Client: The target is holo-[acyl-carrier-protein] synthase: MIVGIGIDIVELERIRSLLERSRKFPERILTPREKAQFGELPPARQAEFLAGRFAAKEAYAKALGTGIGRHLSFQDIEIVSDEHGKPSIAARRDGETVHLSISHSRDYAVAQVVIERLGPMTPADACHG
The starting antibody Fv is: VH: QVQLVQSGAEVKKPGASVKVSCKASGYTSTTYITEWVRQAPRQGLEWMGEIHDIKGRTRLNQKFKDRVTMTRDTSTSTVYMELSSLRSEDTAVYYCARKEIEKRDFYWGQGTLVTVSS VL: DIVMTQTPLSLSVTPGQPASISCRSSQSPNYLDGLSLSYWYLHKPGQPPQLLIYEDDNRTSGVPDRFSGSGSGTDFTLKISRVEAEDVGVYYCMQDFDETSTFGGGTKVEIK

Backbone model:
Amino acid sequence: MIVGIGIDIVELERIRSLLERSRKFPERILTPREKAQFGELPPARQAEFLAGRFAAKEAYAKALGTGIGRHLSFQDIEIVSDEHGKPSIAARRDGETVHLSISHSRDYAVAQVVIERLGPMTPADACHG
Amino acid sequence: QVQLVQSGAEVKKPGASVKVSCKASGYTSTTYITEWVRQAPRQGLEWMGEIHDIKGRTRLNQKFKDRVTMTRDTSTSTVYMELSSLRSEDTAVYYCARKEIEKRDFYWGQGTLVTVSS
Amino acid sequence: DIVMTQTPLSLSVTPGQPASISCRSSQSPNYLDGLSLSYWYLHKPGQPPQLLIYEDDNRTSGVPDRFSGSGSGTDFTLKISRVEAEDVGVYYCMQDFDETSTFGGGTKVEIK
């Protein structure tokens, strides 16, 4: 059953501006493994990559209902590729499946996250939900 | 070594405009961001905005909406800040600062006093 | 706009003693507060502002190692391990992120 959904859209020009101001912004958004992938990309593709990961992490935080902040950082969320190269979020909770989709246009990156719980919901979960 | 030299003090009437220059001498590095900061009498520091020296891209403080313009002339290593529709509360010392993105060198101008009086 | 709340407004410190200055940034509705970078300035009358700390914890060239900065999320701190007479002035934090940079209100540091 679906227990959370989040979507985020980000302007690529906003991300390019961040990249121009400091190299610490990619370090704050990307995990070490994601940063390694980022560094292998041509400069033209780096902004798209960073924007996609930023949007994906924001969408995941929205799906959890918390947002990015003091209790959930960009470093707590890692996006990995499966055997077909499809990006996914490493599972954070037992019993939950996280679905991720990332799309780009010339000017935007969009990400959507759906969180499913594979077991039946308890009455306590339904009361908070 | 880099020095930033700002244009001299100015006295303006309300409603006029002022254009302050900030010229770098000596080293001509590849990538800088130049920002403008002001301090009115007996007040704290206020960020006005910044300009990327090479790309010309700006970030501007929304407080100054439509009154501030930042430009650069790469051939002379000079950055300009123009503030229009001056008010008495715009009386301040205006500082430029240049941040070298890769080397993390930071340079300051000497400040420019702008006095707005009727 | 992000508001930087700086505390205390003033400090009176015995020479050789530590001092600590705090800043807290307001949170953005867009949940971007984990990306802010903090900067610390010392401003003495008649001089341009002096940048002490950039990007949270890096000292500018020539700044003594008794100055240190740290930051986490929306909370940023400047520490002076042993205050000296030359450290007198008004200290400002500034955050840098997204569309706007903002200064805190300042902390005046004096020697007892």

Consultant: The structures are computed rather than measured, so every effect on binding is a prediction.

Client: Numbering sequentially along each chain, light Gly34 just grazes target Arg28. Is light G34V expected to increase affinity?

Consultant: No; a decrease is expected, so the starting design remains the template, our best so far. The mutant has no reliable pose. Perhaps the loop, as it sits here, accommodates valine poorly.

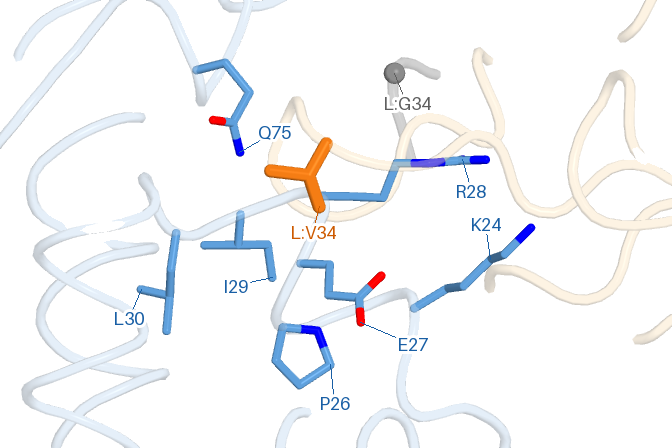
Light G34V overlaid on the template's pose, with the old residue gray, the new one orange and target residues, including Arg28 and Ile29, blue. Dashes in these pictures mark polar contacts in a single prediction; the text follows the consensus of the predictions, so the two can differ.

Client: Light Glu55 hydrogen-bonds to target Ser22 and rests against target Lys24, with a backbone hydrogen bond there too. Is the light E55V mutant a stronger or weaker binder than the template?

Consultant: Far weaker, by prediction. Its contacts are uncertain, but valine's short, nonpolar side chain presumably cannot replace glutamate's polar interactions.

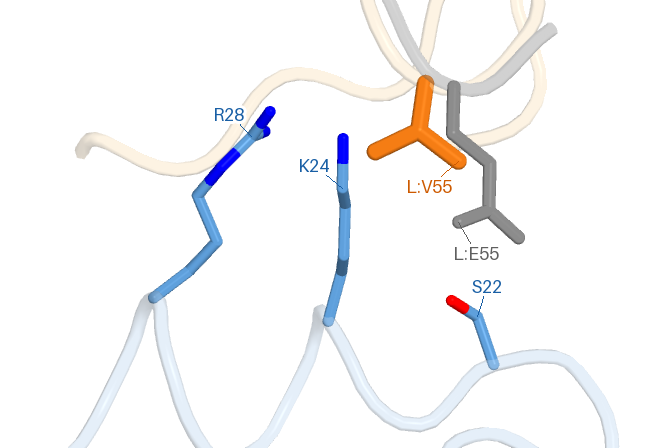
Light E55V overlaid near target Ser22, Lys24 and Arg28.

Client: Heavy Ile33 leans on target Arg21, and light Leu37 on target Lys24 and Phe25. True or false: heavy I33K/light L37V changes binding very little.

Consultant: False; predicted binding deteriorates sharply, with no dependable pose. Lysine might repel the arginine and valine might fall short of the phenylalanine, but their effects can't be separated.

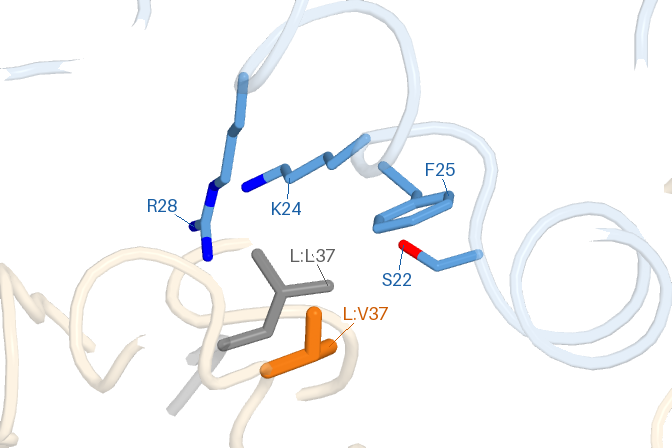
Light L37V with target Ser22, Lys24, Phe25 and Arg28.

Client: At that same leucine, what's light L37D likely to do to binding?

Consultant: Likely diminish it greatly. The new arrangement is unclear, but losing hydrophobic contact with target Phe25 probably outweighs any attraction to target Lys24.

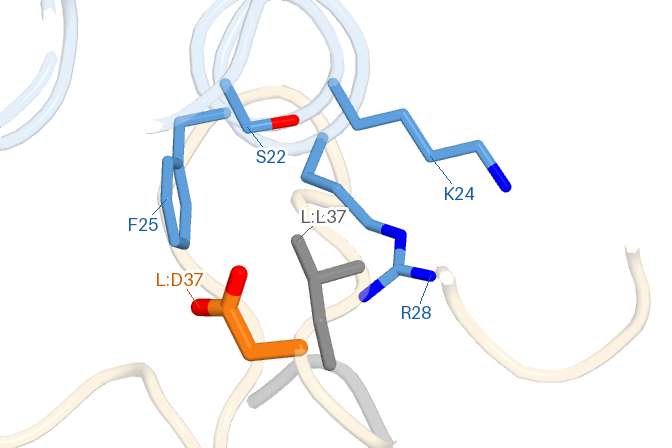
Light L37D overlaid near target Lys24 and Phe25.

Client: Light Leu35 nestles among target Phe25, Ile29, Phe54 and Phe74. Will light L35D let the binder engage more strongly?

Consultant: No, far less strongly, the prediction says. The mutant can't be placed with confidence, but stripping water from a carboxylate to bury it among hydrophobic side chains is usually costly.

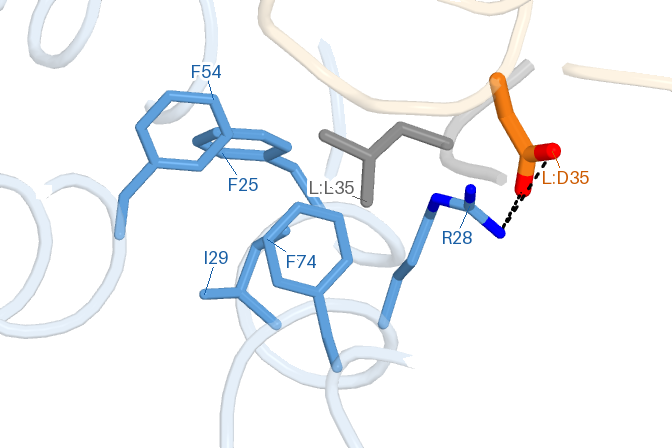
Light L35D with target Phe25, Ile29, Phe54 and Phe74.

Client: Light Tyr31 only brushes target Glu58. Would you keep the light Y31R mutant or drop it?

Consultant: Drop it; predicted binding suffers, even though arginine could complement the glutamate's charge. With so faint an original contact and no trustworthy new pose, the reason stays open.

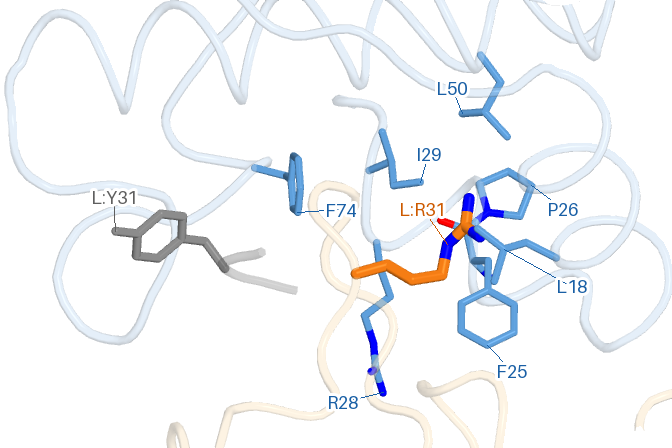
Light Y31R overlaid near target Phe25, Arg28 and Phe74.

Client: Back to heavy Ile33, against target Arg21, and light Gly34, at the edge of target Arg28. Is heavy I33K/light G34V expected to raise affinity?

Consultant: No; a large decrease is expected, and the pose is unresolved. The valine alone costs less, which suggests the lysine adds harm, possibly by facing another positive charge.

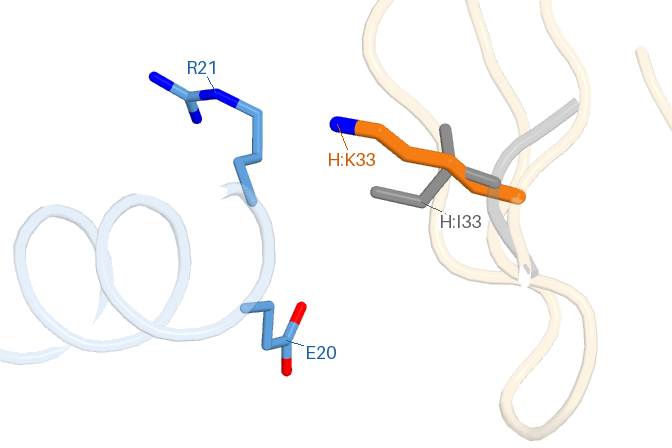
Heavy I33K overlaid near target Glu20 and Arg21.

Client: Light Asp56 forms a salt bridge with target Arg28. Is light D56G stronger or weaker than the template?

Consultant: Weaker, as modelled. No firm pose emerges, but glycine has no charge to pair with the arginine, a likely cause.

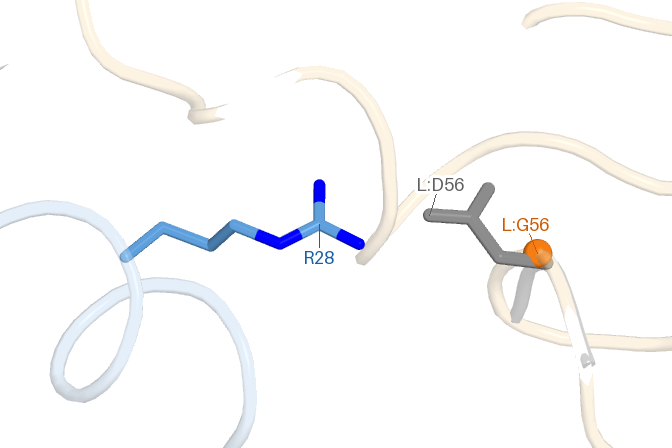
Light D56G overlaid near target Arg28.

Client: Take light Glu55 again, beside target Ser22 and Lys24. True or false: light E55Q changes binding very little.

Consultant: False; computed binding falls steeply, leaving the contacts in doubt. Glutamine keeps glutamate's size and can still hydrogen-bond. Since both it and valine fare badly, the negative charge near that lysine may be what matters.

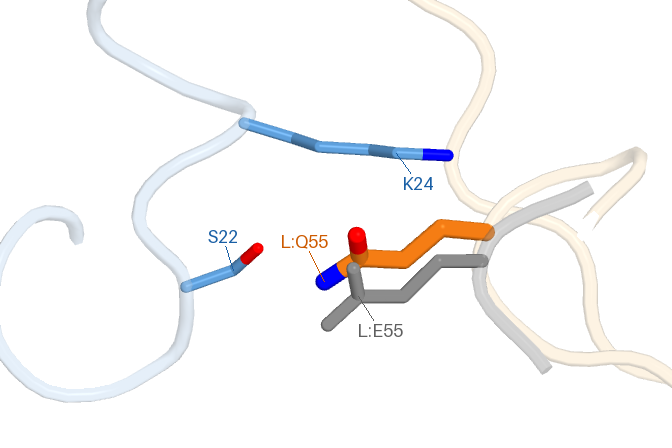
Light E55Q overlaid near target Ser22 and Lys24.

Client: Heavy Ile101 scarcely reaches target Glu20, while light Asp56 pairs with target Arg28. What's heavy I101Y/light D56Q likely to do to binding?

Consultant: Likely diminish it. There is no settled pose. Losing the salt bridge would fit the light D56G result, although the bulkier tyrosine could contribute.

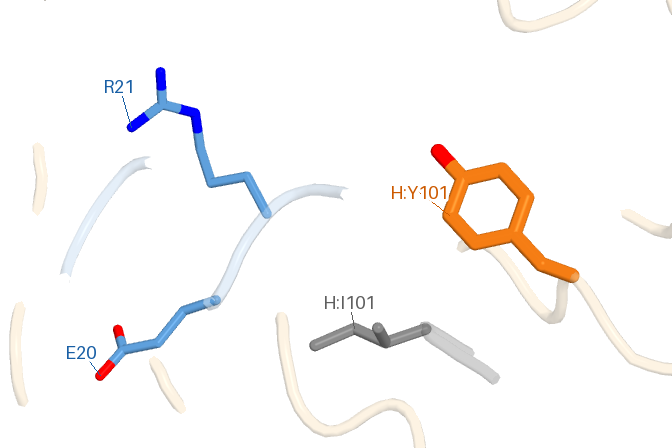
Heavy I101Y overlaid near target Glu20 and Arg21.

Client: Light Asn30 makes glancing contact with target Glu58. Will light N30D let the binder engage more strongly?

Consultant: No, less strongly by prediction, so the template is still the starting design. The geometry is uncertain, but the added negative charge might repel that glutamate.

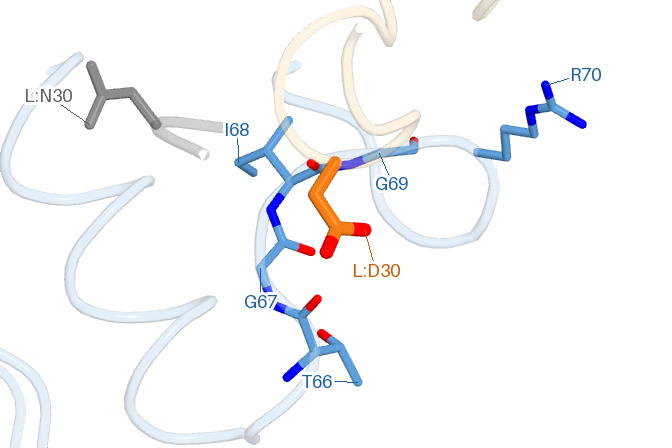
Light N30D overlaid near target Ile68, Gly69 and Arg70.

Client: Light Gln27 has no lasting target contact, and light Asp98 makes a salt bridge with target Arg14. Would you keep light Q27W/D98M or drop it?

Consultant: Keep it; predicted binding improves, and it becomes the template. Light Trp27 finds no steady partner, while light Met98 lies against target Arg14, Leu18 and Phe54 and has a backbone hydrogen bond with target Arg21.

Heavy Arg104 also gains a hydrogen bond to the backbone of target Arg21. Meanwhile, heavy Ile33, heavy His52 and light Leu35 lose their packing against target Arg21, Glu20 and Phe54, respectively. Methionine's hydrophobic reach may more than repay the lost salt bridge, but neither swap is tested alone.

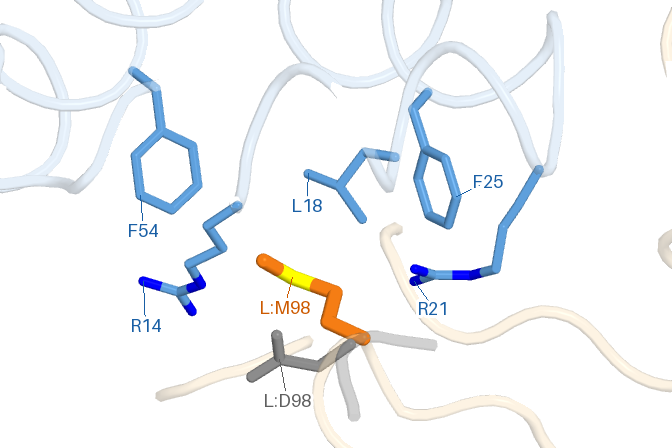
Light D98M with target Arg14, Leu18, Arg21 and Phe54.

Client: In this template, light Gly34 has a backbone hydrogen bond with target Arg28. Is light G34V expected to increase affinity here?

Consultant: Yes, a large increase is expected, and the swap joins the template. Light Val34 keeps that bond and meets target Phe74. The pose shifts, with light Tyr31 now hydrogen-bonding to target Glu58 and packing against it and target Ile68. Heavy Arg57, heavy Arg59 and light Leu35 give up packing against target Ser17, Arg21 and Ile29, respectively.

The same swap lowers predicted binding in the starting design, so its value depends on context. Plausibly, light Q27W/D98M lets the loop settle where valine can reach the aromatic ring.

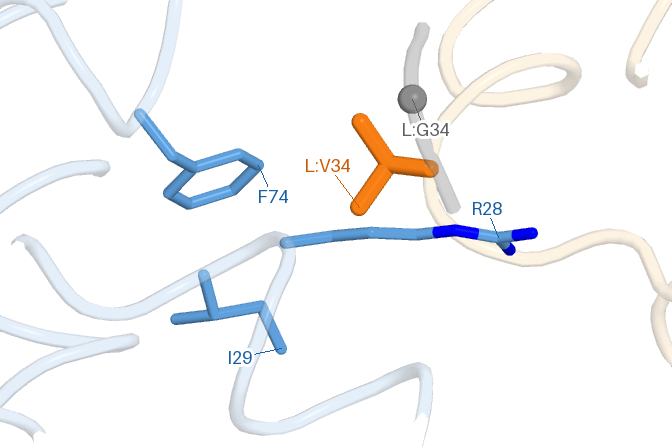
Light G34V with target Arg28, Ile29 and Phe74.

Client: Light Pro29 makes no consistent contact with the target. Is light P29D stronger or weaker than the template?

Consultant: Stronger, by prediction, so it is carried forward. Light Asp29 has no consistent contact either, but neighbouring light Asn30 now hydrogen-bonds to the backbone of target Ile68 and rests on target Gly69. The benefit looks indirect: replacing rigid proline may let the loop adjust.

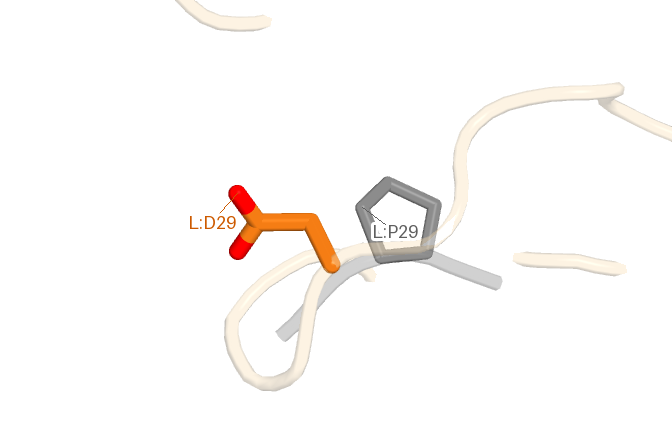
Light P29D, with no target residue close enough to be drawn.

Client: Which design is best overall?

Consultant: The one with light Q27W/P29D/G34V/D98M. Its interface is modelled with confidence, and its predicted binding is far better than the start's: VH: QVQLVQSGAEVKKPGASVKVSCKASGYTSTTYITEWVRQAPRQGLEWMGEIHDIKGRTRLNQKFKDRVTMTRDTSTSTVYMELSSLRSEDTAVYYCARKEIEKRDFYWGQGTLVTVSS VL: DIVMTQTPLSLSVTPGQPASISCRSSWSDNYLDVLSLSYWYLHKPGQPPQLLIYEDDNRTSGVPDRFSGSGSGTDFTLKISRVEAEDVGVYYCMQDFMETSTFGGGTKVEIK

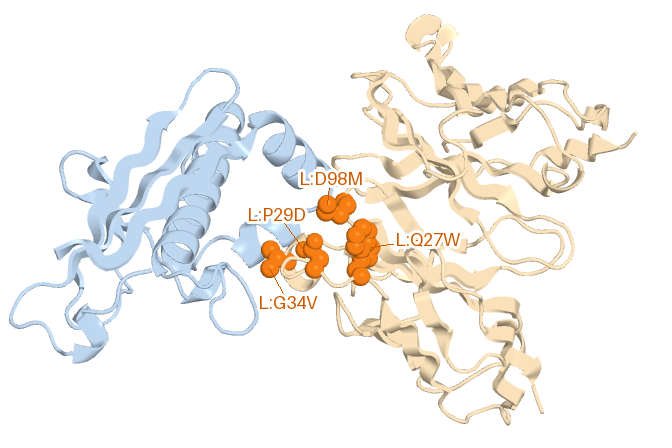
The final complex, with the target pale blue, the binder pale orange and the side chains changed from the start as orange spheres.

Client: So what does this target want from a binder?

Consultant: The predictions favor hydrophobic side chains against its helices: light Leu35 and Leu37 at target Phe25, and light Tyr31 and Val34 at target Phe74. The valine helps only with light Q27W/D98M present, although the methionine's own contacts don't persist in the final model. Light Asp29 is favored over proline, with light Asn30 reaching the target's Ile68 loop.

They also favor acidic residues facing the target's basic ones: light Glu55 by target Ser22 and Lys24, and light Asp56 at target Arg28. Other modelled salt bridges go untested: light Asp57 with target Lys24, heavy Glu50 and light Asp96 with target Arg21, heavy Lys55 with target Glu13 and Glu20, and heavy Arg57 with target Glu13.

They argue against removing the charge at light 55 or 56, against aspartate at light 30, 35 or 37, against arginine at light 31, and probably against lysine at heavy 33.